# Shaping a nanobody against the endoribonuclease YbeY

The target was the endoribonuclease YbeY from Desulfobacterales, possibly just one domain of it, and the binder was a 112-residue nanobody. All structures and binding outcomes here are predictions from modeled interfaces, not measurements.

Target sequence: MDQIQTTARELLNALDKAEAELSLVVTDDEHIAEINRQYLKRSGPTNVIAFPMGDPEFPEVQPELLGDVIISLQTAEKEAVDAGYPVAERFTELLIHGILHLLGYDHETNDADARQMAEKSRVLTDHLKKTNLPENPGQMIAPV

Starting nanobody: EVQLVESGGGLVQAGGSLRLSCVASGIDVYYAPLAWYRQPPGNERDWVATIAIISYKEADSVKGRFTVSRDNAKNTLYLQMNSLEPEDTATYYCWDRFNKIWGQGTLVTVSS

Backbone model:
Amino acid sequence: MDQIQTTARELLNALDKAEAELSLVVTDDEHIAEINRQYLKRSGPTNVIAFPMGDPEFPEVQPELLGDVIISLQTAEKEAVDAGYPVAERFTELLIHGILHLLGYDHETNDADARQMAEKSRVLTDHLKKTNLPENPGQMIAPV
Amino acid sequence: EVQLVESGGGLVQAGGSLRLSCVASGIDVYYAPLAWYRQPPGNERDWVATIAIISYKEADSVKGRFTVSRDNAKNTLYLQMNSLEPEDTATYYCWDRFNKIWGQGTLVTVSS
């Protein structure tokens, strides 16, 4: 039914997180810009935001729901068009990026962490190409 | 300045219900990944539930009994507590992890 939900589950399985859950939101630039400003203290829209359910101040708290991944389809479309490749592929890259952030990967602190995240992203992308075709954005998870 | 103010605590008999409120100022509750923690007497703070932007998750010990919700018009986070047990006796706190702000807490006492 939901190709994006199937893709997210396949990614979690490949990350040895088969019992984990994910909340995925596909939205526009206006909505994601408000989130970016208020909670990440950054201006303007961004392509993806990840909100982990876990809290580093309380590392023993590790819920099965990893958190929210919020993707602006509007920005993803612009980036795909500007770079000359399919929107579905760009969306999948952003989804992988968001999931890895929920799992604690980071590309902003140091070069070693950034290389680790980039390598993991490549492995996951290659995995999906062998097993599936991520063509469409998925549905939002129902509000709580 | 970010402030969180909890209310709604009190004395309740086992099996009863209470709804706790966390009124926020300086942030927009709709966009805040907030959490409820509780501190039983003489113990460390325990996680109760977290609400992110659209999703929430509760601790196994309260699953099915406690739910989290927001009222964006009142800028308030709620914790609905049903089927209360004496083990739920604690001071309940609202937590904003990005601003690292605790509320002052509200005491819930569940009697046998």

Numbering runs sequentially along each chain rather than following an antibody scheme. In the starting model, the binder's CDR1 lay against a target helix around Y39, while CDR2 met the strands carrying target S23, V25, D68 and I70. CDR3 and nearby framework residues covered the target loop from M53 to P63. Each variant mutated the running best, initially this design.

1. The first variant, S55L, replaced a CDR2 serine that hydrogen-bonded to target D68. The prediction was a large regression from the running best. No reliable pose emerged, plausibly because leucine is bulkier and has no hydroxyl to offer the carboxylate.

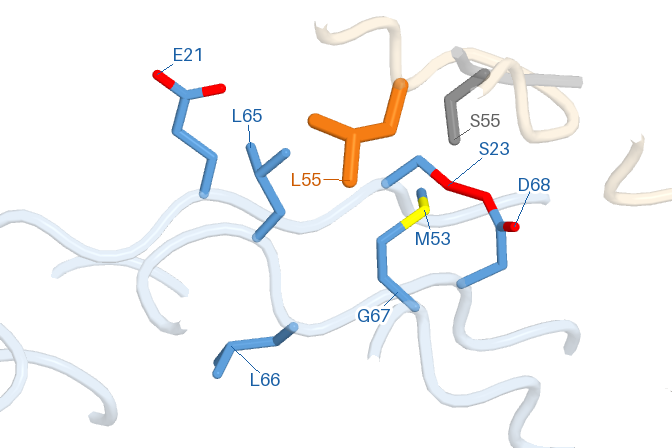
S55L near target S23, L65 and D68, with the old side chain gray, the new one orange and target residues blue. Only one of the repeated predictions is pictured each time, with dashes for its possible hydrogen bonds; the text counts only contacts that most of the models share.

2. I27L changed a CDR1 residue that grazed target Q38. Alongside it, R97Y replaced a CDR3 arginine that hydrogen-bonded to the backbone of target P52 and G54 and rested against D55. The result was predicted to be a far looser binder, with no dependable pose. Losing arginine's hydrogen bonds is the likelier cause, though neither mutation was tested alone.

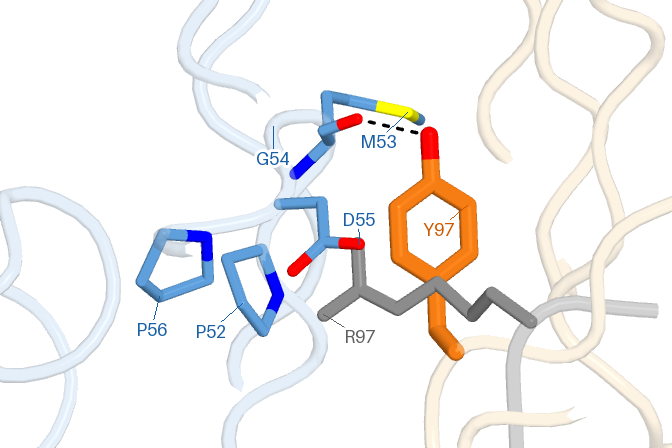
R97Y beside target P52, G54 and D55.

3. A52H enlarged a CDR2 alanine that only brushed target M53 and D68, while R97D reversed the charge on the loop-binding arginine. Modeled binding fell far short of the running best, and the pose was uncertain. Aspartate might be repelled by target D55, but histidine could share the blame.

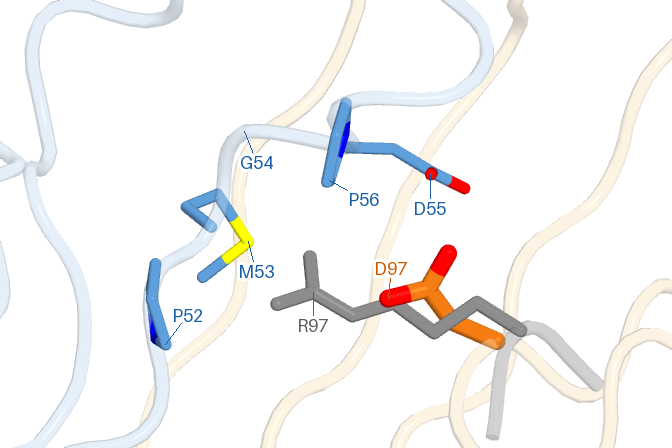
R97D with the target loop from P52 to P56.

4. A52L changed the same lightly engaged alanine on its own. The predicted effect on binding was strongly favorable. Leucine nestled against target F51, P52, M53, G67 and D68, apparently filling space that alanine had left empty. Binder S55 also gained a backbone hydrogen bond to target D68, although binder D28 lost one to target Y39. This became the running best.

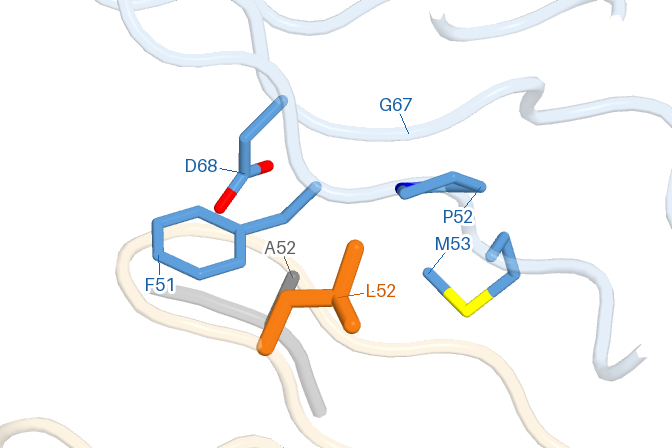
A52L among target F51, P52, M53, G67 and D68.

5. Y31I, L52Y and F98W came together. Binder Y31 had lain against target E34, I35 and Q38, L52 in the pocket by target F51, and F98 against target Y39. Predicted association deteriorated sharply. The nanobody adopted a different pose, with Y52 out by target S23, I31 on I35 and Y39, and W98 reaching D68 and I70. Tyrosine may have been too big for the pocket, or tryptophan may have competed for that surface.

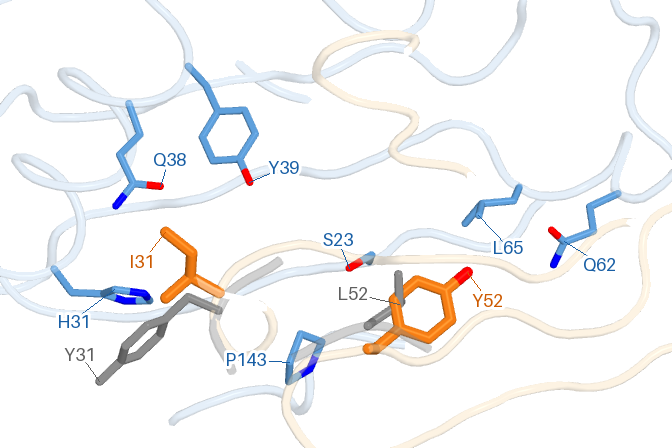
L52Y and Y31I, with target residues including S23, H31, Q38 and Y39.

6. L52Y replaced the pocket leucine again, now with Y56G, which removed a side chain skimming target M53 and L65. The pair was computed to be a major step back and gave no trustworthy pose. A crowded pocket would explain it, though glycine could also have loosened CDR2.

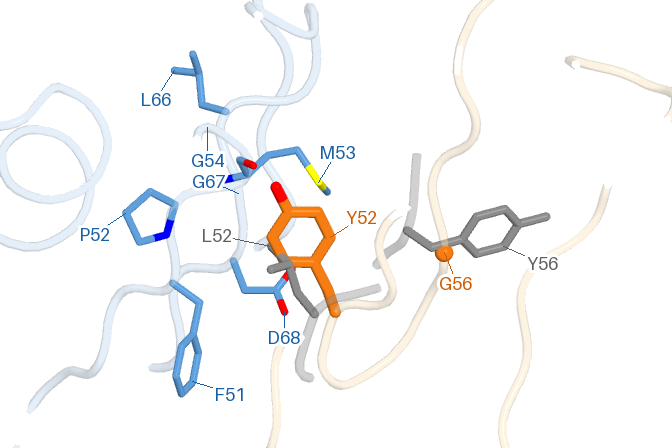
L52Y with target F51, M53, G67 and D68.

7. I54V trimmed a residue that touched target V25, D68 and I70 and bonded to D68 through its backbone. The variant was predicted to bind about as tightly as the running best. Valine kept the V25 contact and the backbone bond, suggesting that the extra carbon mattered little. Isoleucine stayed.

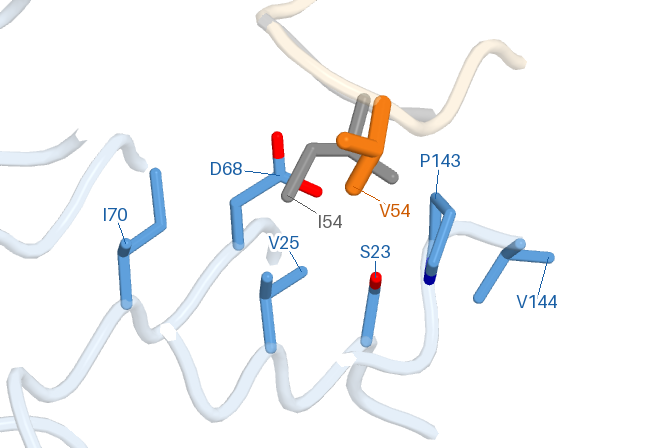
I54V near target V25, D68 and I70.

8. This variant combined Y31K, I53N and K57M. Binder Y31 had contacted the target helix, I53 had met target F51 and I70 with a backbone bond to D68, and K57 had leaned on target M53. In the model it underperformed the running best. N53 kept its predecessor's contacts and M57 added target P63, E64 and L65, but K31 hardly reached the helix. Lost aromatic packing, or a polar asparagine on a greasy patch, may have outweighed the gains.

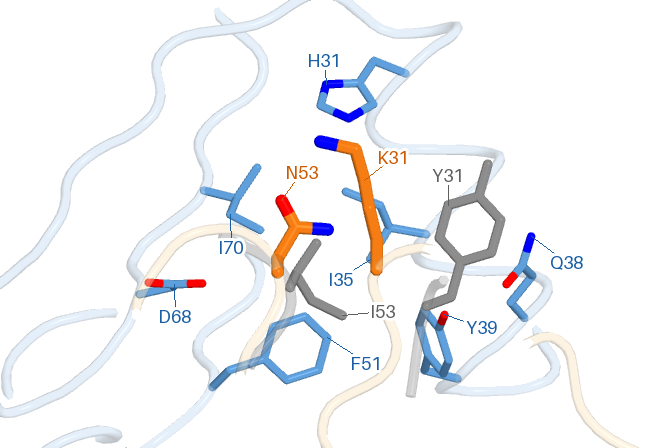
I53N and Y31K with target I35, Y39, F51 and I70.

9. L52F put a ring in place of the pocket leucine, and S55D replaced the serine bonded to target D68. The computed effect was severely detrimental, and no convincing pose formed. Two neighboring aspartates would probably repel each other, and the ring may not have fitted.

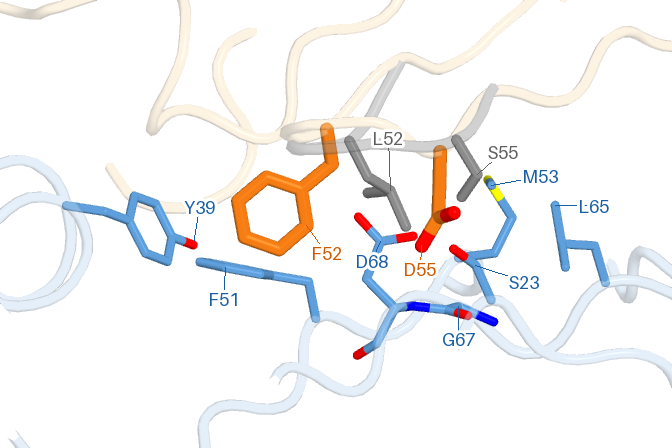
L52F and S55D near target F51, M53 and D68.

10. L52F was next paired with I53Q, changing both residues that lay against target F51. Modeled association weakened greatly. The pose shifted, with F52 on target F51, D68 and I70, and Q53 hydrogen-bonding to target H31. Binder I54 lost its V25 contact and its backbone bond to D68, so the larger side chains may have pushed CDR2 out of register.

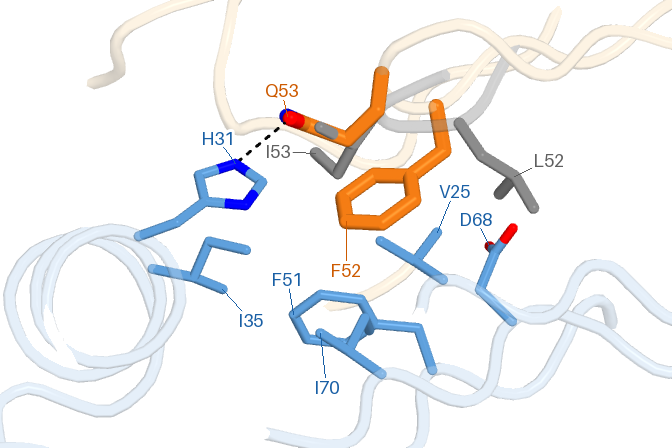
L52F and I53Q with target H31, F51, D68 and I70.

11. I53Y replaced the isoleucine on target F51 and I70, while K57A shortened the lysine on target M53. The prediction was a large improvement on the running best. Y53 kept the old contacts, added target I35 and hydrogen-bonded to H31, while A57 still touched M53. Binder S55 picked up target S23 and L65, and F98 eased off target Y39. Tyrosine seems well suited to a hydrophobic patch with a polar rim, although K57A may have contributed. Both mutations were carried forward.

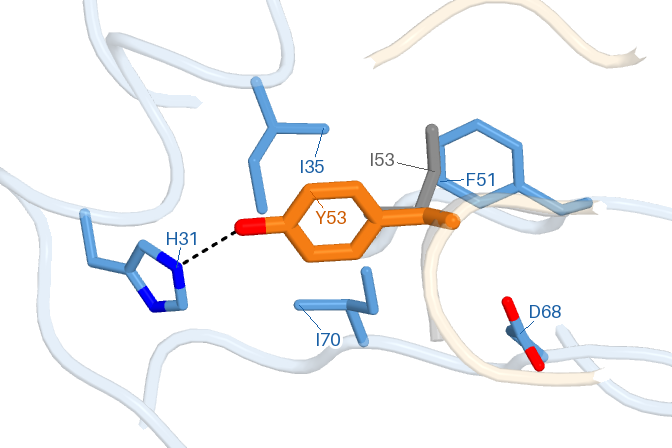
I53Y among target H31, I35, F51 and I70.

12. P33R, T50I and F98M altered three loops at once. Binder P33 had sat on target Y39 and F51, T50 on M53, and F98 just within reach of Y39 and K41. This variant was expected to bind far more loosely and had no reliable pose. Putting a long, charged side chain against two aromatics is one possible cause among the three changes.

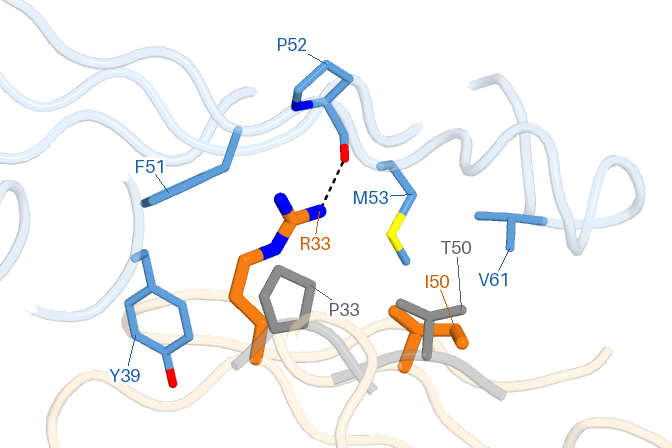
P33R and T50I near target Y39, F51 and M53.

13. D28N, Y30R and K100R came next. Binder D28 had grazed target Q38, Y30 had no consistent contact, and K100 had formed a salt bridge with target E57. Predicted binding outperformed the running best, and all three were kept. The contacts were essentially unchanged and do not explain the gain. The added positive charge might suit this acidic target.

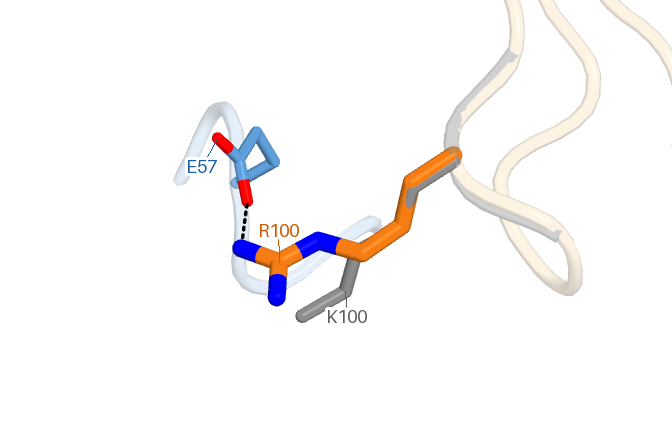
K100R beside target E57.

14. L52E put an acid in place of the pocket leucine. R97T shortened the arginine, which by now bonded to the backbone of target P52, M53 and G54. The modeled effect was highly unfavorable, leaving no credible pose. Burying a charge beside target D68 and losing the loop bonds could each be costly.

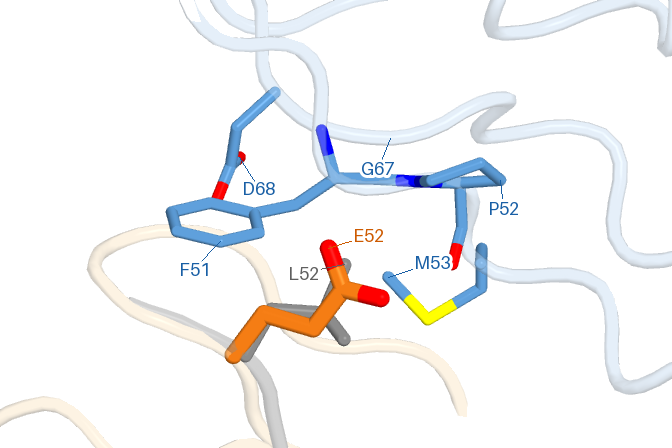
L52E with target F51, M53 and D68.

15. R97L replaced that arginine, and F98E changed its neighbor, which lightly touched target Y39. Computed association dropped steeply. L97 only brushed target P52 and M53, while E98 lay against Y39 and L40. The missing backbone hydrogen bonds probably mattered, though the added acid may also have hurt.

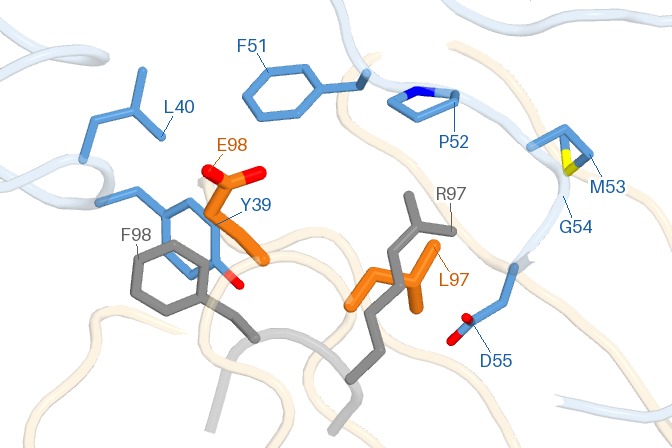
R97L and F98E with target Y39, L40, P52 and M53.

16. T50R lengthened the threonine resting on target M53. It was predicted to be a regression from the running best. R50 reached target V61 and hydrogen-bonded to the M53 backbone, but binder R97 lost its own bond there. The two arginines may have competed for the same site.

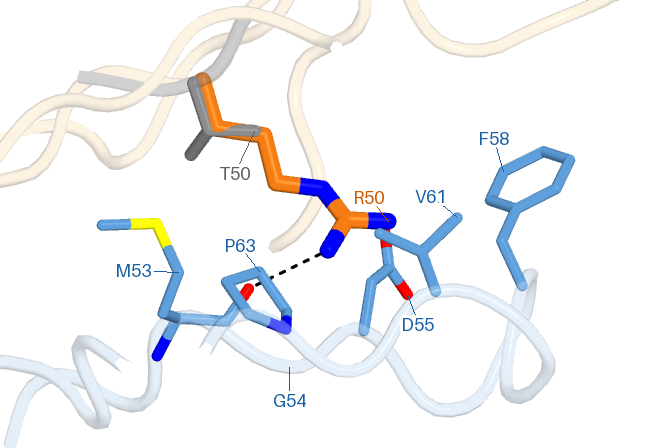
T50R near target M53 and V61.

17. P33I replaced the proline on target Y39 and F51, and S55Y replaced the serine that bonded to target S23 and D68 and touched L65. The modeled binder was much looser, with no dependable pose. As with leucine earlier, position 55 may have lacked room, though losing proline could also have reshaped CDR1.

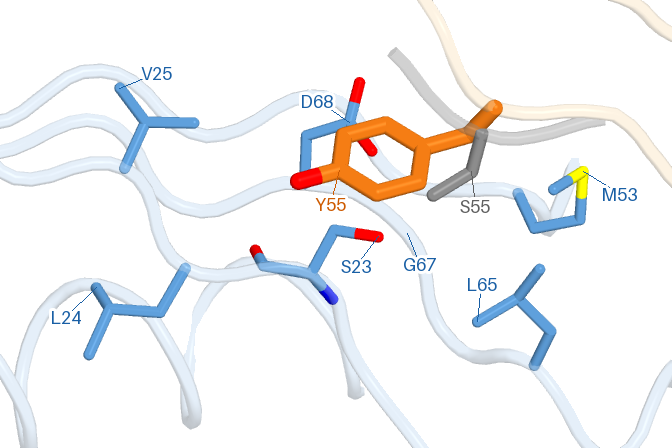
S55Y among target S23, L65 and D68.

18. T50D, Y56M and R97L changed the threonine on target M53, the tyrosine skimming M53 and L65, and the arginine holding the loop backbone. Predicted binding lagged far behind the running best, and the pose was unresolved. Leucine cannot replace arginine's hydrogen bonds, and aspartate probably suits a methionine surface poorly, but their effects cannot be separated.

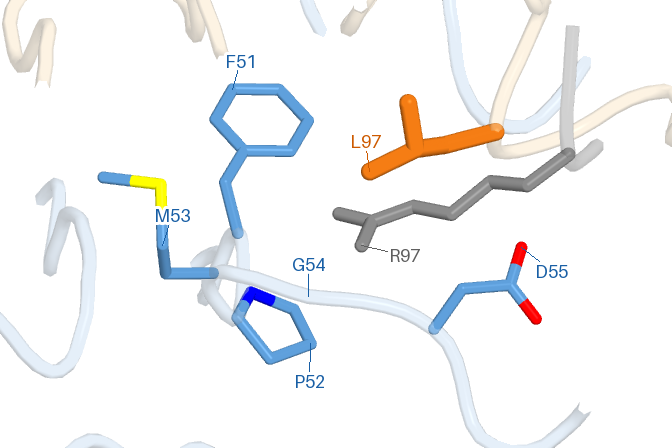
R97L with target P52, M53, G54 and D55.

The best design overall was variant 13, carrying D28N, Y30R, A52L, I53Y, K57A and K100R. It had a confidently modeled interface and was predicted to bind far better than the start.

Final nanobody: EVQLVESGGGLVQAGGSLRLSCVASGINVRYAPLAWYRQPPGNERDWVATILYISYAEADSVKGRFTVSRDNAKNTLYLQMNSLEPEDTATYYCWDRFNRIWGQGTLVTVSS

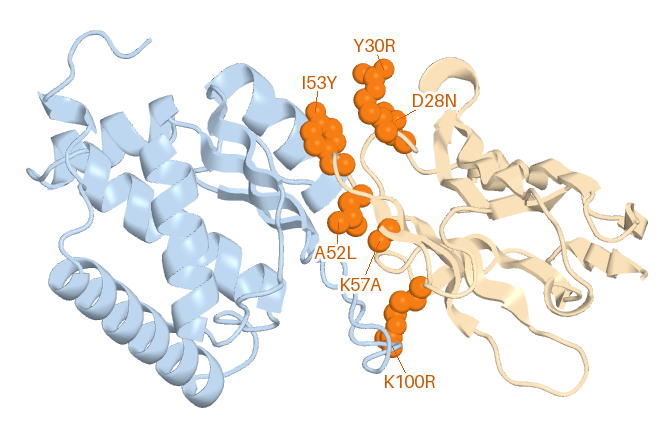
The final complex, with the target pale blue, the binder pale orange and side chains that differ from the start as orange spheres.

For this target, the predictions favor a closely fitted CDR2 whose backbone hydrogen-bonds to target D68. Binder position 52 did best with leucine in the pocket by target F51 and M53. The best design had tyrosine at 53, reaching target H31 and I35, with alanine at 57. Position 54 accepted isoleucine or valine, while 55 favored a small hydrogen-bonding serine.

Around that core, the models favor keeping binder R97 on the target loop's backbone, a positive charge at 100 facing target E57, and a compact threonine at 50. Binder Y31 and P33 covered the helix, and Y37, W47, W95 and W102 supplied aromatic packing around target F58, V61 and P63.

The predictions argue against bulk at 55 and arginine at 50, each tested alone. They also disfavor rings at 52, new acids facing the target and any replacement of R97, though that evidence comes from combined mutations.